Researcher: The starting design is a 65-residue minibinder against a metal-binding protein from Pseudomonadota.

Target: MKLLTPLLLAASVLSASAAHAAVPKEGKLFKNPNCGCCDAYVDVLEKAGFEITVENVTDLDTVKKMAGVPEQLGGCHTLMIGDYVVEGLVPLDILNRLLTEQPDIRGVALPGMPVGAPGMPGPKARPFTIYVIEPGPTPSVYAME

Starting design: QRRRRSAASRLHRRRLRLFLEGYELLKEYNKKPNPELEKKMEKKMKEDPEFKELFKEFYKPMISQ

Predicted complex (target, then binder):
Amino acid sequence: MKLLTPLLLAASVLSASAAHAAVPKEGKLFKNPNCGCCDAYVDVLEKAGFEITVENVTDLDTVKKMAGVPEQLGGCHTLMIGDYVVEGLVPLDILNRLLTEQPDIRGVALPGMPVGAPGMPGPKARPFTIYVIEPGPTPSVYAME
Amino acid sequence: QRRRRSAASRLHRRRLRLFLEGYELLKEYNKKPNPELEKKMEKKMKEDPEFKELFKEFYKPMISQ
Repeated sequence: MKLLTPLLLAASVLSASAAHAAVPKEGKLFKNPNCGCCDAYVDVLEKAGFEITVENVTDLDTVKKMAGVPEQLGGCHTLMIGDYVVEGLVPLDILNRLLTEQPDIRGVALPGMPVGAPGMPGPKARPFTIYVIEPGPTPSVYAME
Repeated sequence: QRRRRSAASRLHRRRLRLFLEGYELLKEYNKKPNPELEKKMEKKMKEDPEFKELFKEFYKPMISQ
């Protein structure tokens, strides 16, 4: 007589606890058609494993207003990824931290195009200040690097 | 346990979702206008005041007008 013990109690190893470790990898980036630093930033993101749909728009300022980006925080492009707005050339480690931690904010911004930022030429000369996207004249600092 | 996200955060997420959905619909319509997309756009504008506010200046019907 062979003992046939069916393998019962399947994998209740449903990895429910892994849900909060998922990092969004797909994003939509809005830019002016001839933005070289924006194209270089997309390449940086794609080499890091992101899948970026690029939207060339003539009304980028309208996109920024609709995304809730204050004028003083404007960068060269607006990325929408997960539930976040990422304005400007935000470094990868800060982007990954944002998407992993998922704080209760609209997003983050690196204003302008500072020398040495991802997609910009030149060596980094000073720390970048990355701001929280929020209303008002004095946005909070999210990170410095 | 109640969610700890603020009402402002929930409103932002809804607004961002509406923008992304409407932008894709508008892009498809402008590329290849058809009555099905017109009906879909106009339904969204009628049913959702925020959607209408976001897109009222960009949507121009090309077929049924």

How does it sit?

Modeller: All structures and binding effects here are computed, not measured. The binder's first helix lays Leu16, Phe19 and Leu20 across a hydrophobic patch formed by target Phe30, Met66, Met80 and Val85. Binder Glu24 and Lys27 form salt bridges with target Lys28 and Glu55, respectively. From the third helix, Leu54 and Phe58 rest against target Met66 and Thr62.

Researcher: The first trial mutates the binder with R5F+R15E+L16I. Arg5 grazes target Gln102 and Asp104, Arg15 hydrogen-bonds to the backbone of target Met66, and Leu16 lies against target Met80, Asp83 and Val85. What happens?

Modeller: The combination is predicted to weaken binding, so the start remains the working design. No reliable pose emerges, and the mutations cannot be judged separately.

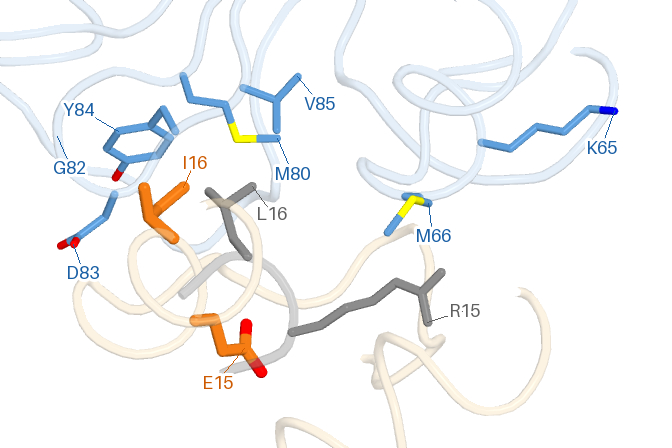
L16I and R15E near target Met66, Met80 and Val85, with old side chains gray, new ones orange and target residues blue. The close-ups each come from a single predicted structure, whose polar contacts are dashed; some don't hold up in repeat predictions, and the text doesn't count them.

Researcher: What about S9G+H12W+M62L? Ser9 hydrogen-bonds to target Asp104, His12 touches target Arg106 and bonds to its backbone, and Met62 has no lasting contact.

Modeller: This is computed to be favorable and becomes the working design. Trp12 lies against target Val85 and Arg106, Gly9 only brushes Asp104, and Leu62 stays unengaged. The larger ring may bury enough surface to outweigh the lost hydrogen bonds, though its contribution is not isolated.

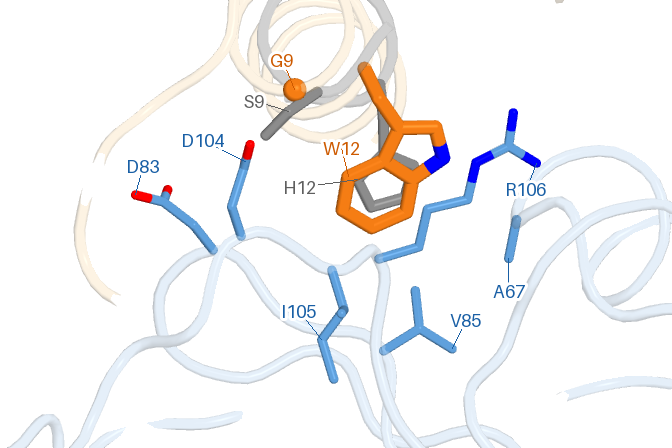
H12W and S9G near target Val85, Asp104 and Arg106.

Researcher: And L11R? Leu11, in the first helix, has no regular partner on the target.

Modeller: It is predicted to be neutral and is not kept. Arg11 finds no partner either, which probably explains the tolerance.

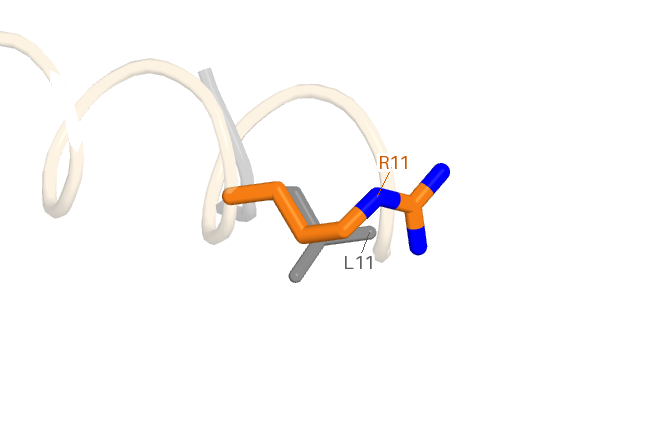
L11R, with no target residue close enough to draw.

Researcher: Next is R2L+W12R+L20E. Arg2 skims the target loop around Pro103, Trp12 covers target Val85 and Arg106, and Leu20 meets target Lys28 and Met80.

Modeller: The variant is predicted to bind far more weakly and is dropped. It cannot be placed with confidence. Plausibly, charges fit poorly where hydrophobic side chains sat, and Arg12 could repel target Arg106.

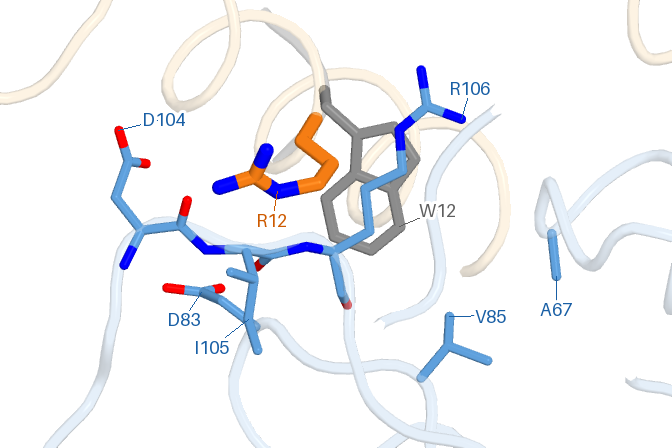
W12R, overlaid on the earlier design's pose, near target Val85 and Arg106.

Researcher: How does R2L+G9S+F55M fare? Arg2 and Gly9 lightly touch the target around Asp104, while Phe55 makes no consistent contact.

Modeller: Predicted binding is essentially unchanged, so the working design stays. Ser9 regains its hydrogen bond to target Asp104 while binder Arg13 loses its salt bridge there, possibly an even trade. Leu2 and Met55 have no stable partners. This suggests R2L was not the main problem in the previous trial.

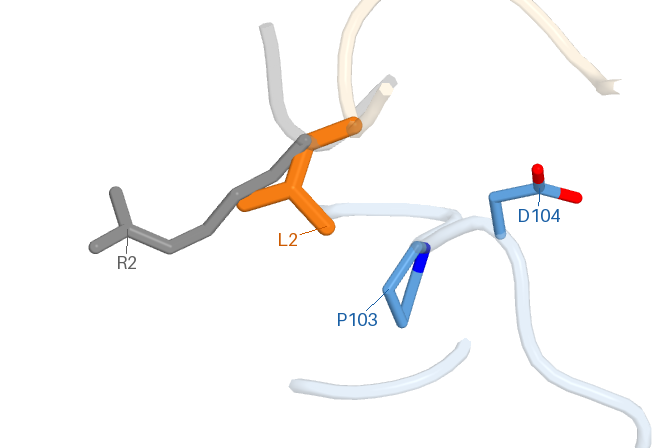
R2L near target Pro103 and Asp104.

Researcher: What does R13K do? Arg13 leans on target Asp83 and forms a salt bridge with Asp104.

Modeller: It is computed to be neutral and is left out. Lys13 pairs with target Asp83 instead, while binder Arg17 loses its bridge to that residue and Leu16 loses contact with target Val85. The acidic patch seems to accept either cation.

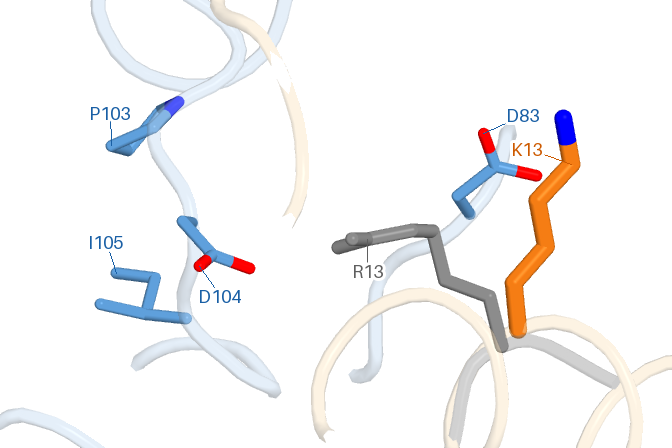
R13K near target Asp83 and Asp104.

Researcher: Consider R2A+E24D. Arg2 still skims the target loop, and Glu24 pairs with target Lys28 while lying near target Glu55.

Modeller: The pair is predicted to strengthen binding and is carried forward. Asp24 keeps the salt bridge without approaching Glu55 so closely, and Ala2 has no settled contact. Binder Tyr23 now reaches target Lys28, and binder Leu62 reaches target Val63. The shorter acid may ease repulsion, although neither mutation is tested alone.

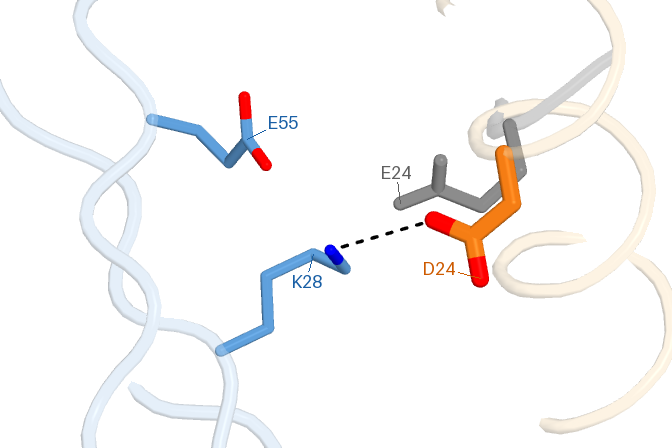
E24D near target Lys28 and Glu55.

Researcher: And K56D, in the third helix? Lys56 does not regularly touch the target.

Modeller: The charge reversal is predicted to be neutral and is not adopted. Asp56 is equally unengaged, so its charge probably matters little.

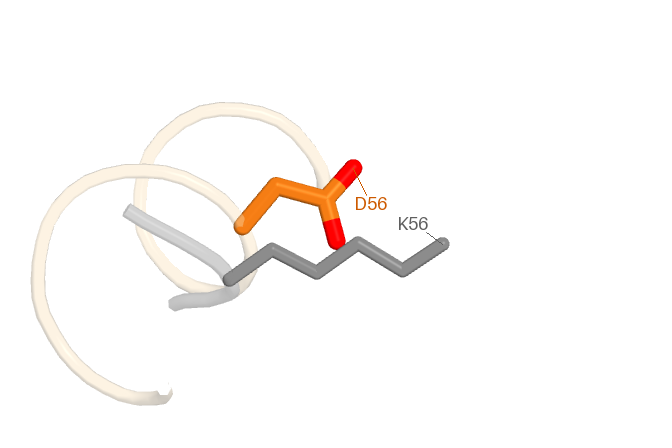
K56D, with no target residue within drawing range.

Researcher: What about N34S+E57K? Neither Asn34, in a loop, nor Glu57, in the third helix, holds a target contact.

Modeller: Computed binding stays about level, and neither is kept. Ser34 remains free and Lys57 only grazes target Thr62, apparently too little to matter.

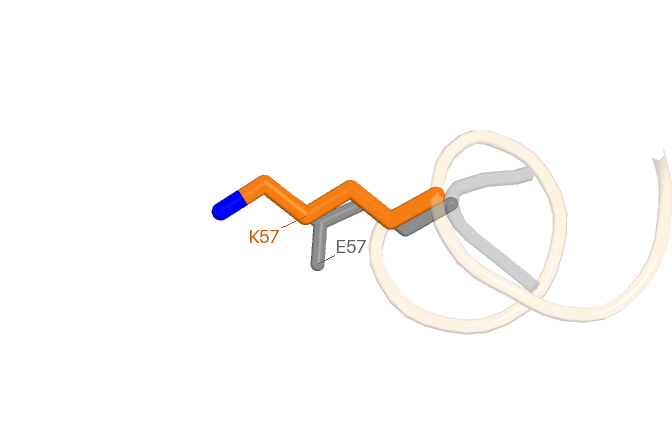
E57K, with no target residue near enough to show.

Researcher: Then Y59V. Tyr59, also in the third helix, has no persistent target contact.

Modeller: This is predicted to be strongly beneficial and joins the working design. Val59 has no persistent contact either, though binder Arg15 recovers the hydrogen bond to target Met66's backbone seen at the start. A smaller side chain might let the helices settle differently, but the contacts do not explain so large a gain.

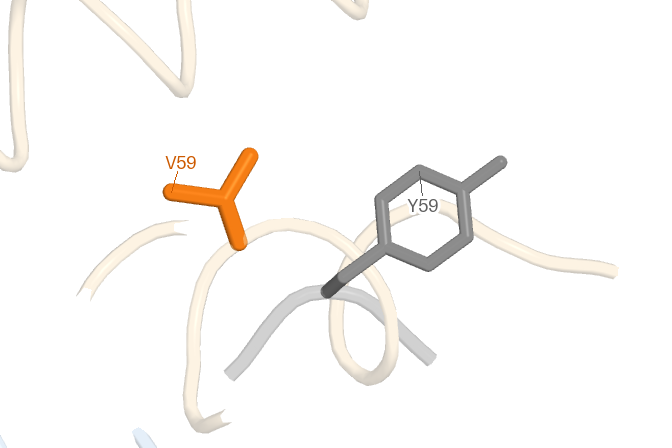
Y59V, with no target residue close enough to draw.

Researcher: How about R15H+K27E? Arg15 rests on target Met66 and bonds to its backbone, while Lys27 pairs with target Glu55.

Modeller: Together they are predicted to be neutral, and the working design stands. His15 preserves both Met66 contacts, suggesting it can substitute for arginine. Glu27 puts a like charge beside Glu55, with no evident net cost.

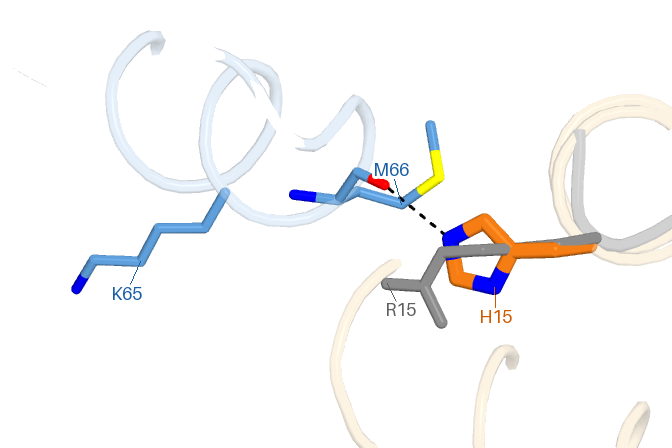
R15H near target Lys65 and Met66.

Researcher: And K27V alone, replacing that same partner of target Glu55?

Modeller: Predicted binding hardly moves, and Lys27 stays. Val27 loses steady contact with the target, so the salt bridge seems dispensable, perhaps because water competes for those charges.

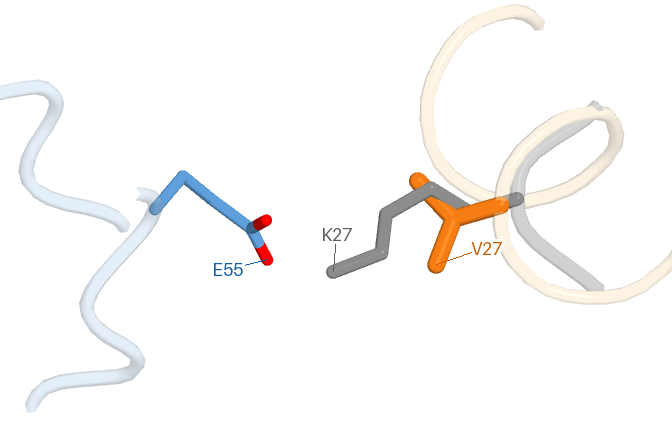
K27V near target Glu55.

Researcher: What about R5E? Arg5, in the opening loop, now hydrogen-bonds to the backbone of target Gln102.

Modeller: It is computed to be neutral and is set aside. Glu5 loses that bond and merely brushes target Asp104, suggesting the bond contributes little.

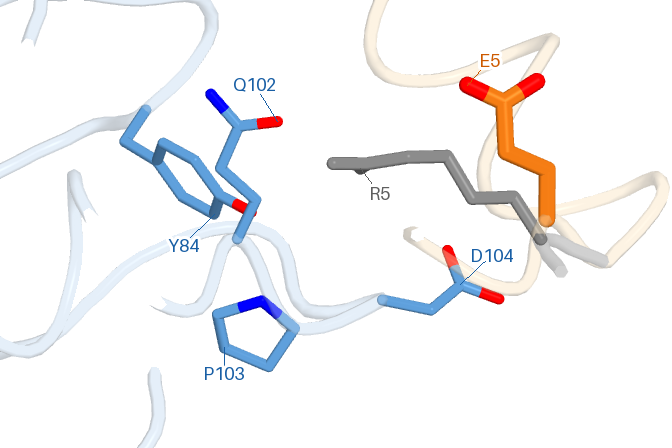
R5E near target Tyr84, Gln102 and Asp104.

Researcher: Next, E57L. In the current working design, Glu57 forms a salt bridge with target Lys65.

Modeller: The mutation is predicted to be neutral and is not retained. Leu57 gives up the bridge and only skims target Thr62, so this ion pair also looks optional.

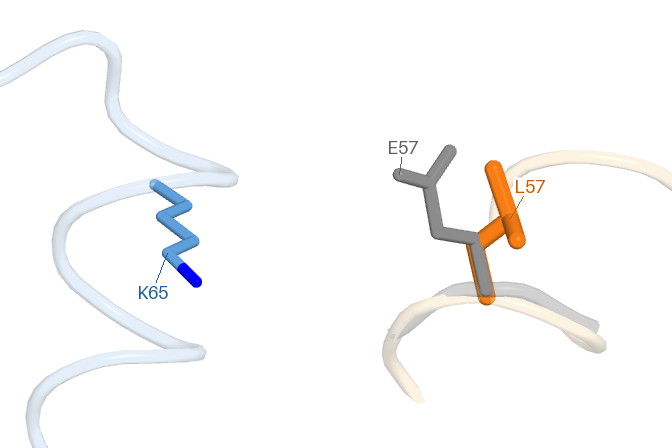
E57L near target Lys65.

Researcher: How does R13M+R15H+E57N do? Arg13 engages target Asp83 and Asp104, Arg15 holds target Met66, and Glu57 pairs with target Lys65.

Modeller: The variant is predicted to bind about as tightly, leaving the working design unchanged. Met13 still touches Asp83 and His15 holds Met66, but the bridges to Asp104 and Lys65 disappear. Binder Arg5 gains packing and a hydrogen bond with target Tyr84, which may compensate.

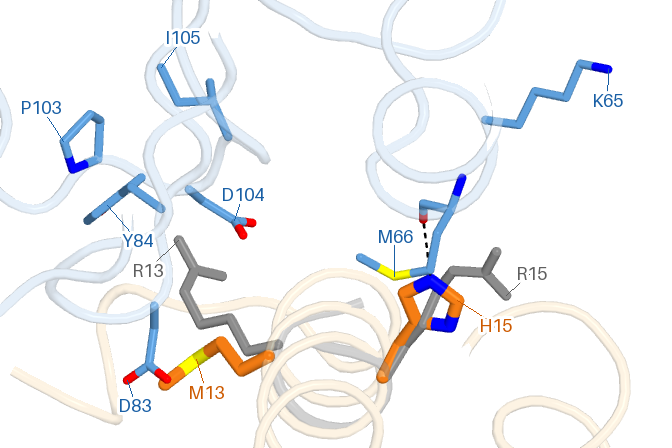
R13M and R15H near target Met66, Asp83 and Asp104.

Researcher: What about F19P? Phe19, in the first helix, sits against target Phe30, Met66 and Met80.

Modeller: It is computed to be highly unfavorable and is discarded. There is no dependable pose to inspect. Proline removes the aromatic ring and cannot donate a helical backbone hydrogen bond, so both packing and helix shape may suffer.

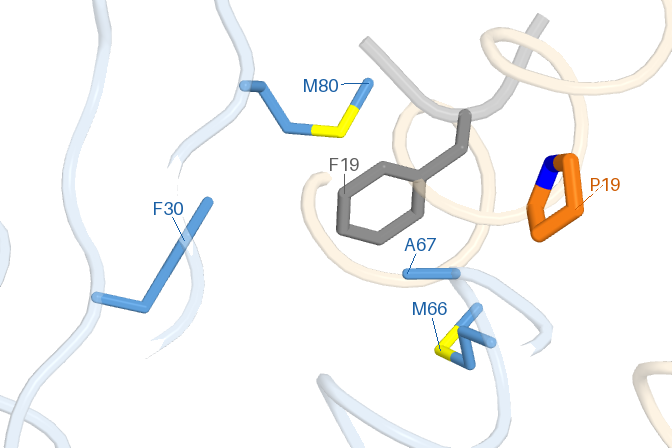
F19P near target Phe30, Met66 and Met80.

Researcher: And F19M, replacing the same ring on that patch?

Modeller: It is predicted to weaken binding greatly, so Phe19 stays. Met19 touches only target Met66. Binder Arg15 also loses its hold on Met66, and Leu16 its contact with target Tyr84. Methionine is hydrophobic and suits helices, so the site probably needs the ring's breadth and rigidity.

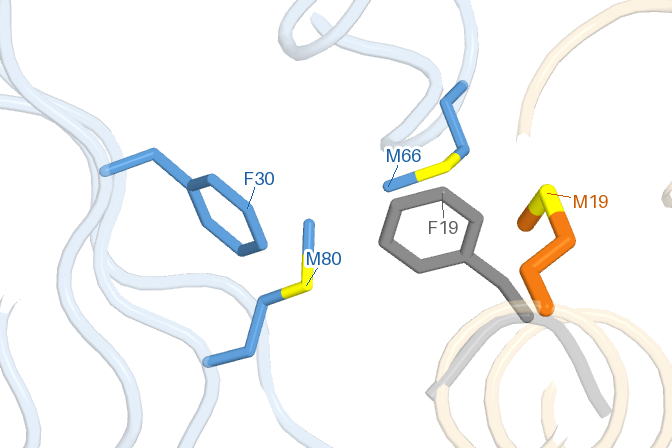
F19M near target Phe30, Met66 and Met80.

Researcher: Which design is best overall?

Modeller: The one carrying R2A+S9G+H12W+E24D+Y59V+M62L, which is predicted to bind far more tightly than the start and has a confidently modelled interface.

Final design: QARRRSAAGRLWRRRLRLFLEGYDLLKEYNKKPNPELEKKMEKKMKEDPEFKELFKEFVKPLISQ

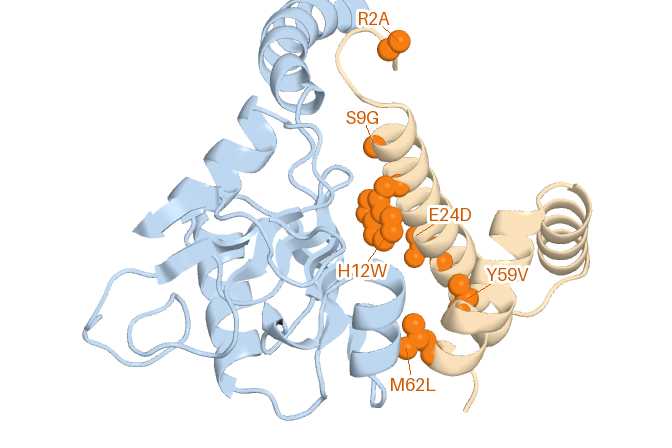
The whole final complex, with the target pale blue, the binder pale orange and side chains that differ from the start as orange spheres.

Researcher: What does this target want from a binder?

Modeller: The predictions favor a helix with a hydrophobic face, most clearly Phe19 against target Phe30, Met66 and Met80. Binder Leu16 and Leu20 flank it, Trp12 covers target Ala67 and Arg106 in the final design, and a short acid at binder position 24 pairs with target Lys28 while avoiding Glu55. Support for those choices comes only from combined mutations. In the third helix, Phe58 and Leu62 lie against the target helix around Thr62, and valine is strongly favored over tyrosine at position 59, apparently indirectly.

Binder position 15 can bond to target Met66's backbone with arginine or histidine, and the salt bridges from positions 13, 27 and 57 appear negotiable. The predictions argue against proline or methionine at position 19 and, less certainly, against charges at positions 12 and 20.